Engineer: The surface this 69-residue minibinder covers on an actinomycete prolyl aminopeptidase takes in a strand, nearby loops and the flanking helices.

Target: MVLLHGGPGLPDYLGELAPMVADLAPVYRYDQRGTGASPWEGRHSLERHVDDLAELVEHWGAAEVVLVGHSYGTDLAARFCLAHPGRASAVLLMCGPFVGDWRAPYRAERDRRMPARERERLGALESLPRRTEAQEVELLTLAWFTDHADPERGRARAARDAGRRRPVNWFMNAELGAAARADPLDARLDELRACLPQRTELLAGVADPRPVSALAALARRLDIPLIAIEAAGHEPWLEAPAAIRTHLRTFLRTALAQTGTAPASPVPGDGS

Starting binder: MKNKKDVTEIQVFRLETDAPPGSDEKRAQKESLLASVRDKSGDLVGRKFSPKPISKEEAEKVKEEVKNQ

Modelled complex:
């Protein structure tokens, strides 16, 4: 199983998902090109990031791969399937991909959740040509606290993550954002439906400020199930860890059974 | 690689693997590095795998070693 982190431009943050299923099969993660300990100062393209994933899948020696993408990582997973049909045996799309004009309703809902003073502060920080480390931490805290269903826990989680999920590669974020707008997934949905493996699912937190109705419409358009987590936002493994663990284990066991590979025993010491 | 003028890209990835328990090694999270070398045509012409966690400075050394192979 390969976990695909979001951003784009964040270091890998999916470490809390891996232990939920690592007893069943190997779980692979990586810092995407230009993030974390995978430095890159050149140009970014969606095709380059897909090629990177294909190279890593080859390196890990998987004939077929189970993909779990989060946020932007769902766009990466989808584009991998478009470029490499038949290489994924199962795909879980967590909290994305968002297609169409989802940004306007997301911004409206985020702004509704924010006190006016914090909205003004976020806008001021976003407008700075350069930010200090403290300003960057404040920016990310304000940008992320509304992503959670619980506003009090959401602030604490956003502050923690703003201290840990750094540095952000803002050039990568902007370049891949522009590339996605230039080649939008919503123009390729018939092709995507044809290339996705039979075991493909959308998963959403109902309290995500990004419109869950857009994911519901996408699930119908792709003829795939939507798993809705009622008490969670954009990071449902943090807000509903038991539900996510249960679902992720069922998803992986079913995917392994379809390939004729039995999952590893959950009993410790069951090596090989 | 002795023909350094054909190398146009060296990329380093930080990898992380969590595996099923089976030995004393199964208790430790395995961090590793993969360096990939591409030519002007975009073809993969070299790889180096390191099973040890590495610093940025060590990553630059690995890039230079792959370039000089």
């Amino acid at each position: 199983m390969v976990l695909l982190h979001g951003g784009p431009g964040l270091p890998d943050y999916l470490g809390e998902l891996a232990p939920m299923v690592a007893d069943l099969a190997p779980v692979y993660r990586y810092d995407q090109r230009g993030t974390g300990a995978s430095p890159w100062e050149g140009r970014h393209s969606l095709e380059r990031h897909v090629d990177d994933l294909a190279e890593l899948v080859e390196h890990w020696g998987a004939a077929e791969v189970v993909l779990v993408g989060h946020s932007y990582g769902t766009d990466l997973a989808a584009r991998f399937c478009l470029a490499h049909p038949g290489r994924a045996s199962a795909v879980l799309l967590m909290c994305g991909p968002f297609v169409g004009d989802w940004r306007a309703p997301y911004r409206a809902e985020r702004d509704r959740r924010m006190p006016a003073r914090e909205r003004e502060r976020l806008g001021a920080l976003e407008s700075l040509p350069r930010r200090t480390e403290a300003q960057e931490v404040e920016l990310l805290t304000l940008a992320w606290f509304t992503d959670h269903a619980d506003p009090e826990r959401g602030r604490a989680r956003a502050a923690r993550d703003a201290g840990r999920r750094r540095p952000v590669n803002w050039f990568m974020n902007a370049e891949l954002g522009a590339a996605a707008r230039a080649d939008p997934l919503d123009a390729r949905l018939d092709e995507l439906r044809a290339c996705l493996p039979q075991r493909t699912e959308l998963l959403a937190g109902v309290a995500d400020p990004r419109p869950v109705s857009a994911l519901a419409a996408l699930a119908r358009r792709l003829d795939i199930p939507l798993i809705a987590i009622e008490a969670a936002g954009h990071e449902p493994w943090l807000e509903a860890p038991a539900a996510i663990r249960t679902h992720l284990r069922t998803f992986l066991r079913t995917a392994l059974a379809q390939t004729g590979t039995a999952p590893a025993s959950p009993v410790p010491g069951d090596g090989s | 690689m002795k023909n350094k003028k054909d190398v146009t890209e060296i990329q380093v990835f930080r990898l992380e693997t969590d595996a099923p328990p089976g030995s004393d090694e199964k208790r430790a999270q395995k961090e590793s590095l993969l360096a990939s070398v591409r030519d002007k045509s975009g073809d993969l012409v070299g790889r180096k795998f390191s099973p040890k966690p590495i610093s940025k400075e060590e990553a630059e050394k690995v890039k230079e070693e792959v370039k000089n192979q």

Analyst: The binder's first strand pairs with the backbone of target V27, R29 and D31, while its other strands meet the helix bearing target E55 and H59. Every structure and binding effect here is computed, not measured.

Engineer: Each round alters the incumbent, the best binder so far. Is A19->R tighter or looser than the start?

Analyst: Neither; predicted affinity is about level. This loop alanine only grazes target A22 and P26, and arginine merely adds a brush with target Y28.

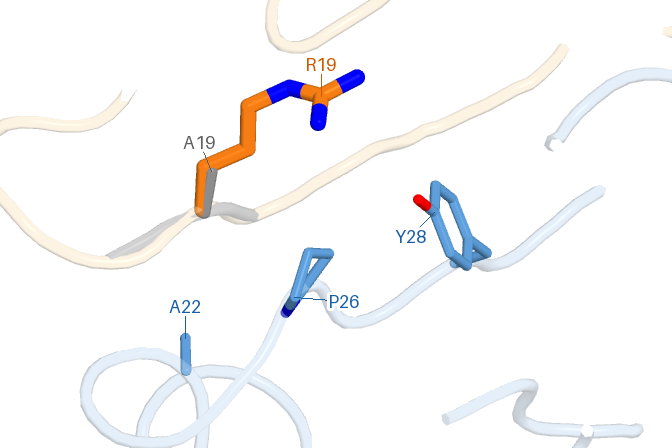
A19->R near target A22, P26 and Y28, with the old side chain gray, the new one orange and target residues blue. Dashes in these pictures mark polar contacts in a single prediction; the text follows the consensus of the predictions, so the two can differ.

Engineer: Does L44->N gain or lose affinity?

Analyst: No gain or loss is predicted. The loop leucine skims target E55, and asparagine hydrogen-bonds to it. Binder A19, P20 and E25 also pick up packing, without evident benefit.

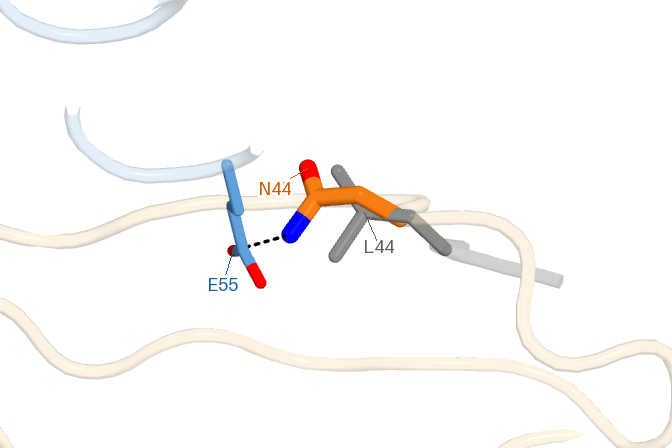
L44->N beside target E55.

Engineer: After A19->M, how well does it bind?

Analyst: About as well as before, by prediction. Methionine rests against target P26, which alanine hardly reaches, but the start remains the incumbent.

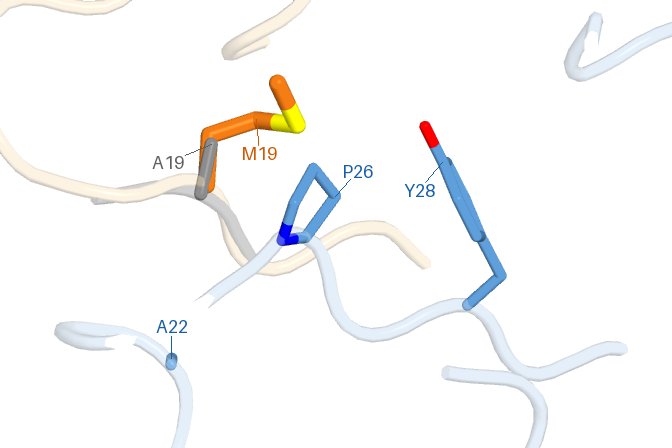
A19->M near target A22, P26 and Y28.

Engineer: Does D18->L improve or worsen binding?

Analyst: It looks neutral in the model. On the first strand, leucine extends the packing from target A18 to P19 and A22, and keeps the backbone hydrogen bond to target V27.

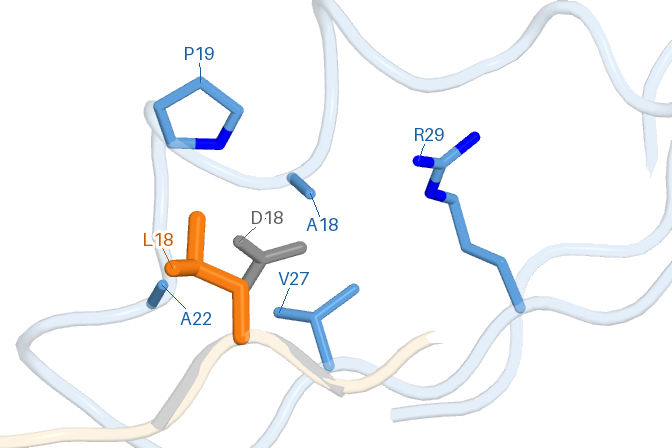
D18->L with target A18, P19, A22 and V27.

Engineer: Consider K4->P with D18->E. Do they raise, lower or preserve binding?

Analyst: They are expected to preserve it. Loop position 4 has no lasting target contact either way. Glutamate retains aspartate's contacts with target A18 and V27, suggesting that the backbone matters more than the side chain at 18.

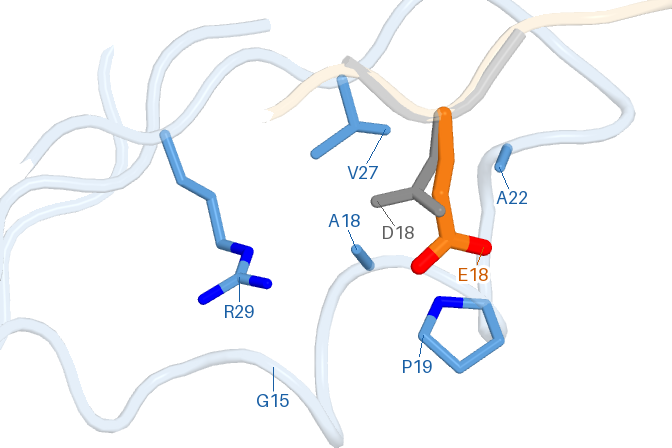
D18->E with target A18, P19, A22 and V27.

Engineer: Is the L44->V variant tighter or looser?

Analyst: Tighter, as modelled, and it becomes the incumbent. Valine sits against target E55, where leucine only skims, and binder A19 and E25 settle onto target P26. Those two contacts also appear with the neutral asparagine, so the fit of the compact, branched valine is the likelier cause.

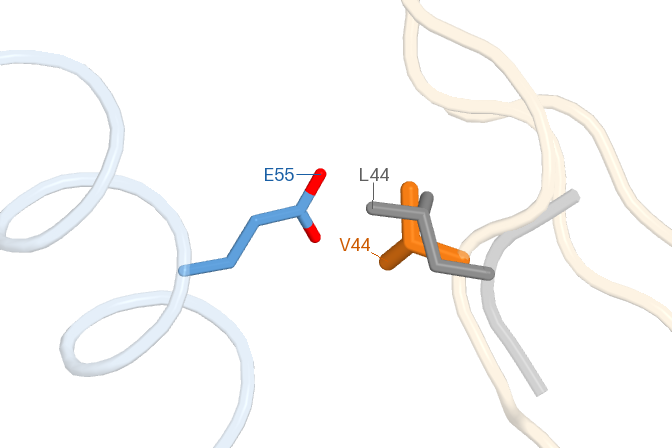
L44->V beside target E55.

Engineer: With V44 in place, do R27->L and L33->W gain or lose affinity?

Analyst: They bring a large predicted gain, and both carry forward. Neither old residue holds a target contact. Now loop L27 lies against target Y28, while W33 on the second strand grazes target A37, and binder E25 leaves target P26. Leucine against an aromatic ring is a plausible hydrophobic gain, but no round separates the swaps.

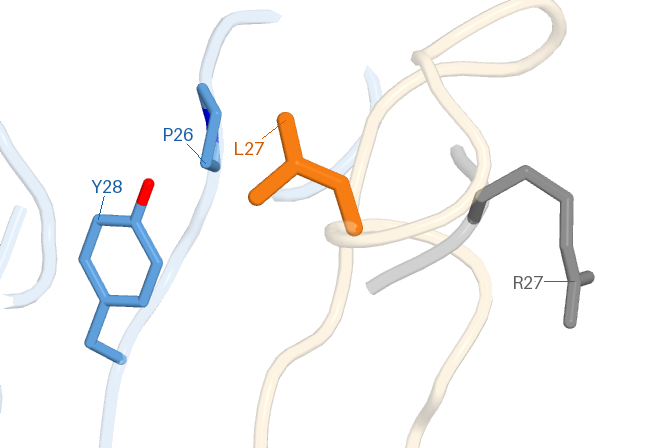
R27->L near target P26 and Y28.

Engineer: How well does this incumbent bind after E25->P?

Analyst: Probably about as well, the prediction says. Neither residue keeps contact with the target from this loop, and E25 stays.

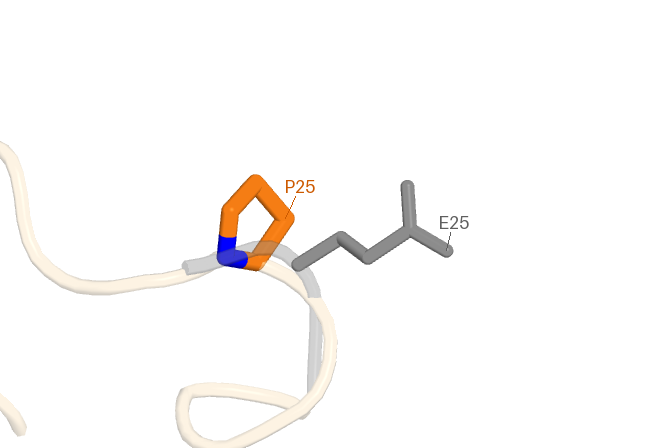
E25->P, with no target residue close enough to draw.

Engineer: Do R38->Y and R47->Y together improve or worsen binding?

Analyst: Neither, in the computation. On the second strand, R38 trades salt bridges with target D52 and E55 for tyrosine packing against target R48 and E55, plus a hydrogen bond to the latter. On the third, R47's bridges to target E55 and E58 vanish, and binder E9 loses its bridges too. The new contacts, and removing a positive charge near target R33, may compensate. Both arginines stay.

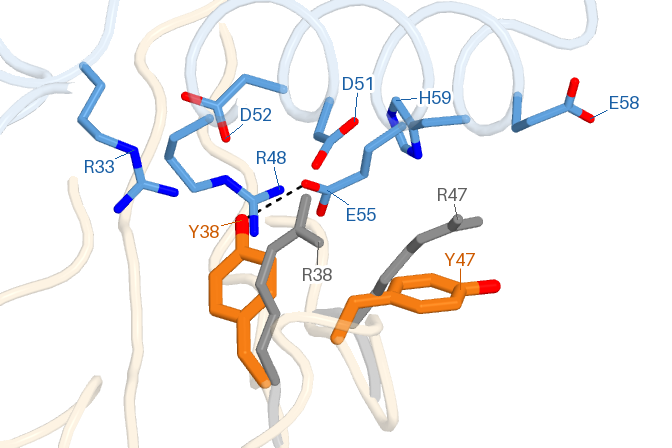
R38->Y and R47->Y with target R33, R48, D52, E55 and E58.

Engineer: Take F13->Y. Does it raise, lower or preserve binding?

Analyst: Predicted binding is preserved. Either ring on the first strand lies against target D52 and L56. Tyrosine adds a hydrogen bond to that aspartate but loses the packing with target R33, perhaps an even trade.

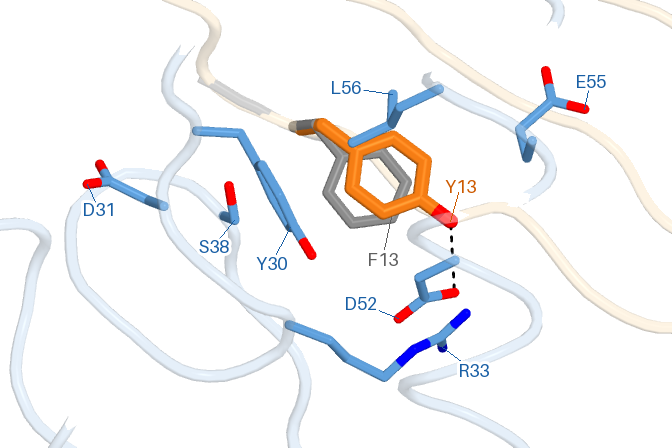
F13->Y among target R33, D52 and L56.

Engineer: Is V7->A tighter or looser than the incumbent?

Analyst: Neither; computed affinity is much the same. Both loop residues lack a stable target contact.

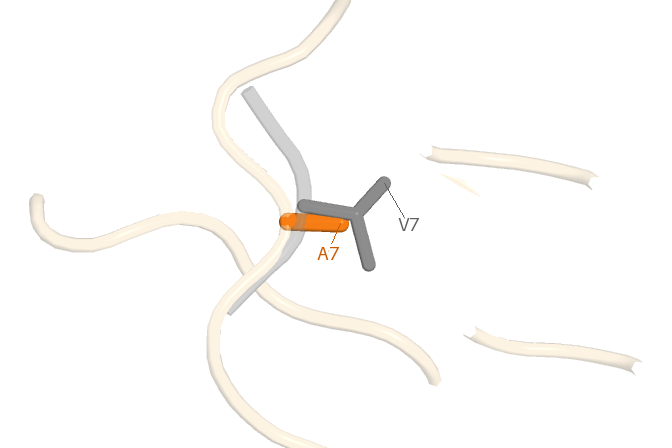
V7->A, with no target residue near enough to show.

Engineer: Does V12->Y gain or lose affinity?

Analyst: It loses predicted affinity, so V12 stays. This first-strand valine lightly touches target A37, S38 and P39. Tyrosine leans on that proline and makes a backbone hydrogen bond to the serine, so the contacts don't explain the loss.

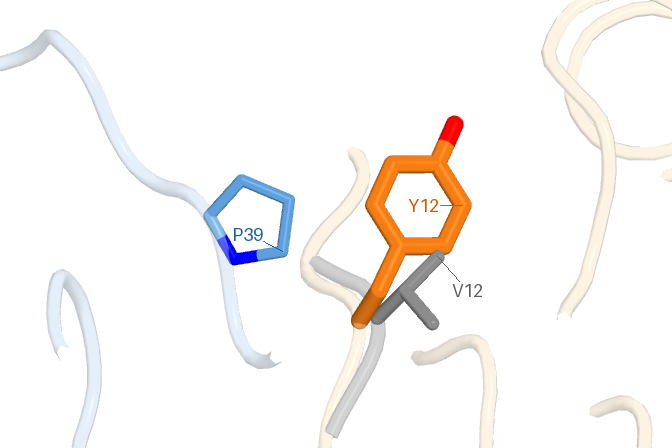
V12->Y beside target P39.

Engineer: After Q11->I, how well does it bind?

Analyst: It is expected to bind about as well. On the first strand, glutamine hydrogen-bonds to target R33 and the backbone of target P39. Isoleucine gives up those bonds, still meets target R33 and adds target W40, so nonpolar contact may make up the difference. Q11 stays.

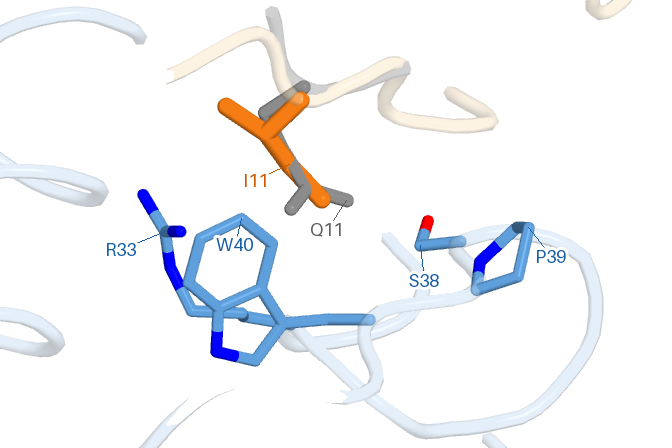
Q11->I with target R33, P39 and W40.

Engineer: Does Q11->I combined with R14->P improve or worsen binding?

Analyst: It worsens predicted binding. Isoleucine behaves as it does alone, which points to the proline. R14, also on the first strand, makes a salt bridge and a backbone hydrogen bond with target D31, and a backbone bond to target S38. Proline packs there but loses all three, and having neither a charge nor an amide hydrogen, it probably suits this pairing poorly.

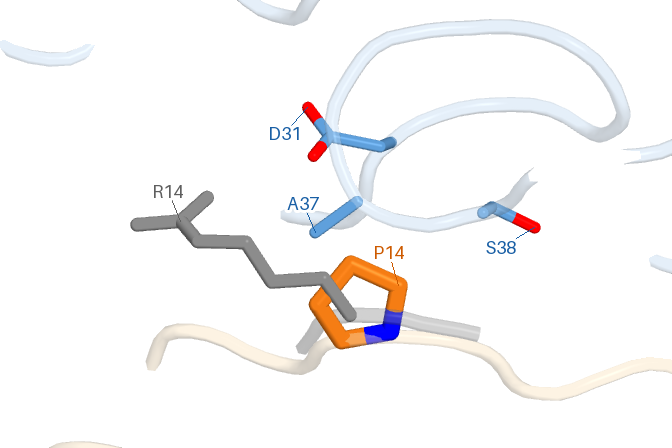
R14->P with target D31, A37 and S38.

Engineer: Consider F49->L. Is binding raised, lowered or preserved?

Analyst: Preserved, in the model. Both side chains meet target H59 from the third strand, so a ring seems unnecessary. Binder P20 slips off target A22 at no clear cost, and the incumbent stands.

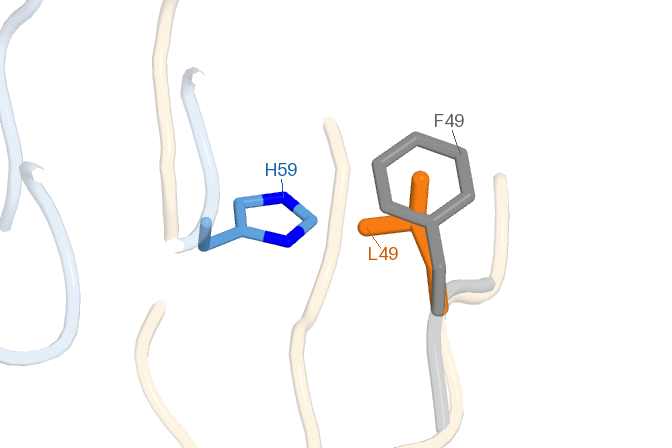
F49->L beside target H59.

Engineer: Which design ranks best overall?

Analyst: The one carrying R27->L, L33->W and L44->V, predicted to bind far better than the start.

Final binder: MKNKKDVTEIQVFRLETDAPPGSDEKLAQKESWLASVRDKSGDVVGRKFSPKPISKEEAEKVKEEVKNQ

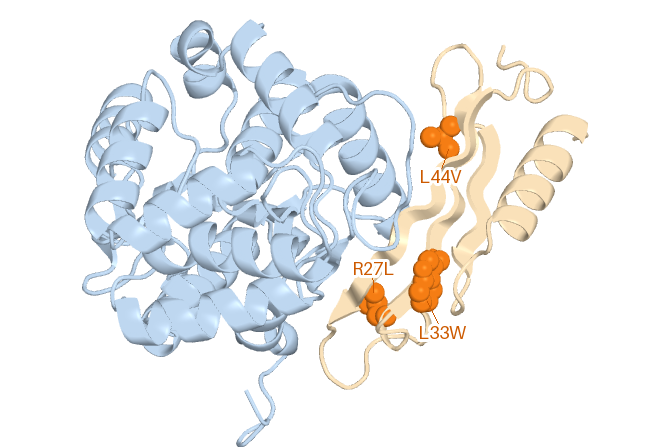
The final complex, with the target pale blue, the binder pale orange and side chains that differ from the start as orange spheres.

Engineer: What does this target want from a binder?

Analyst: The predictions favor a strand whose R14, E16 and D18 pair with the backbone of target D31, R29 and V27. Charges complement each other along it: binder E9 meets target R33 and R48, binder R14 meets target D31, and binder E16 meets target R29. Binder F13 and L15 cover target L56, and binder P20 lies against target P26 and its neighbors.

They also favor a compact valine at binder 44 against target E55, and leucine at binder 27 against target Y28 together with tryptophan at 33. Hydrophobic residues at binder 34 and 49 meet target H59. Binder R38 and R47 face the acidic helix, though a tyrosine pair does about as well.

Binder positions 11, 13, 18 and 19 tolerate the alternatives tried, but added contacts there bring no predicted gain. The swaps to avoid are tyrosine at binder 12 and, most likely, proline at 14.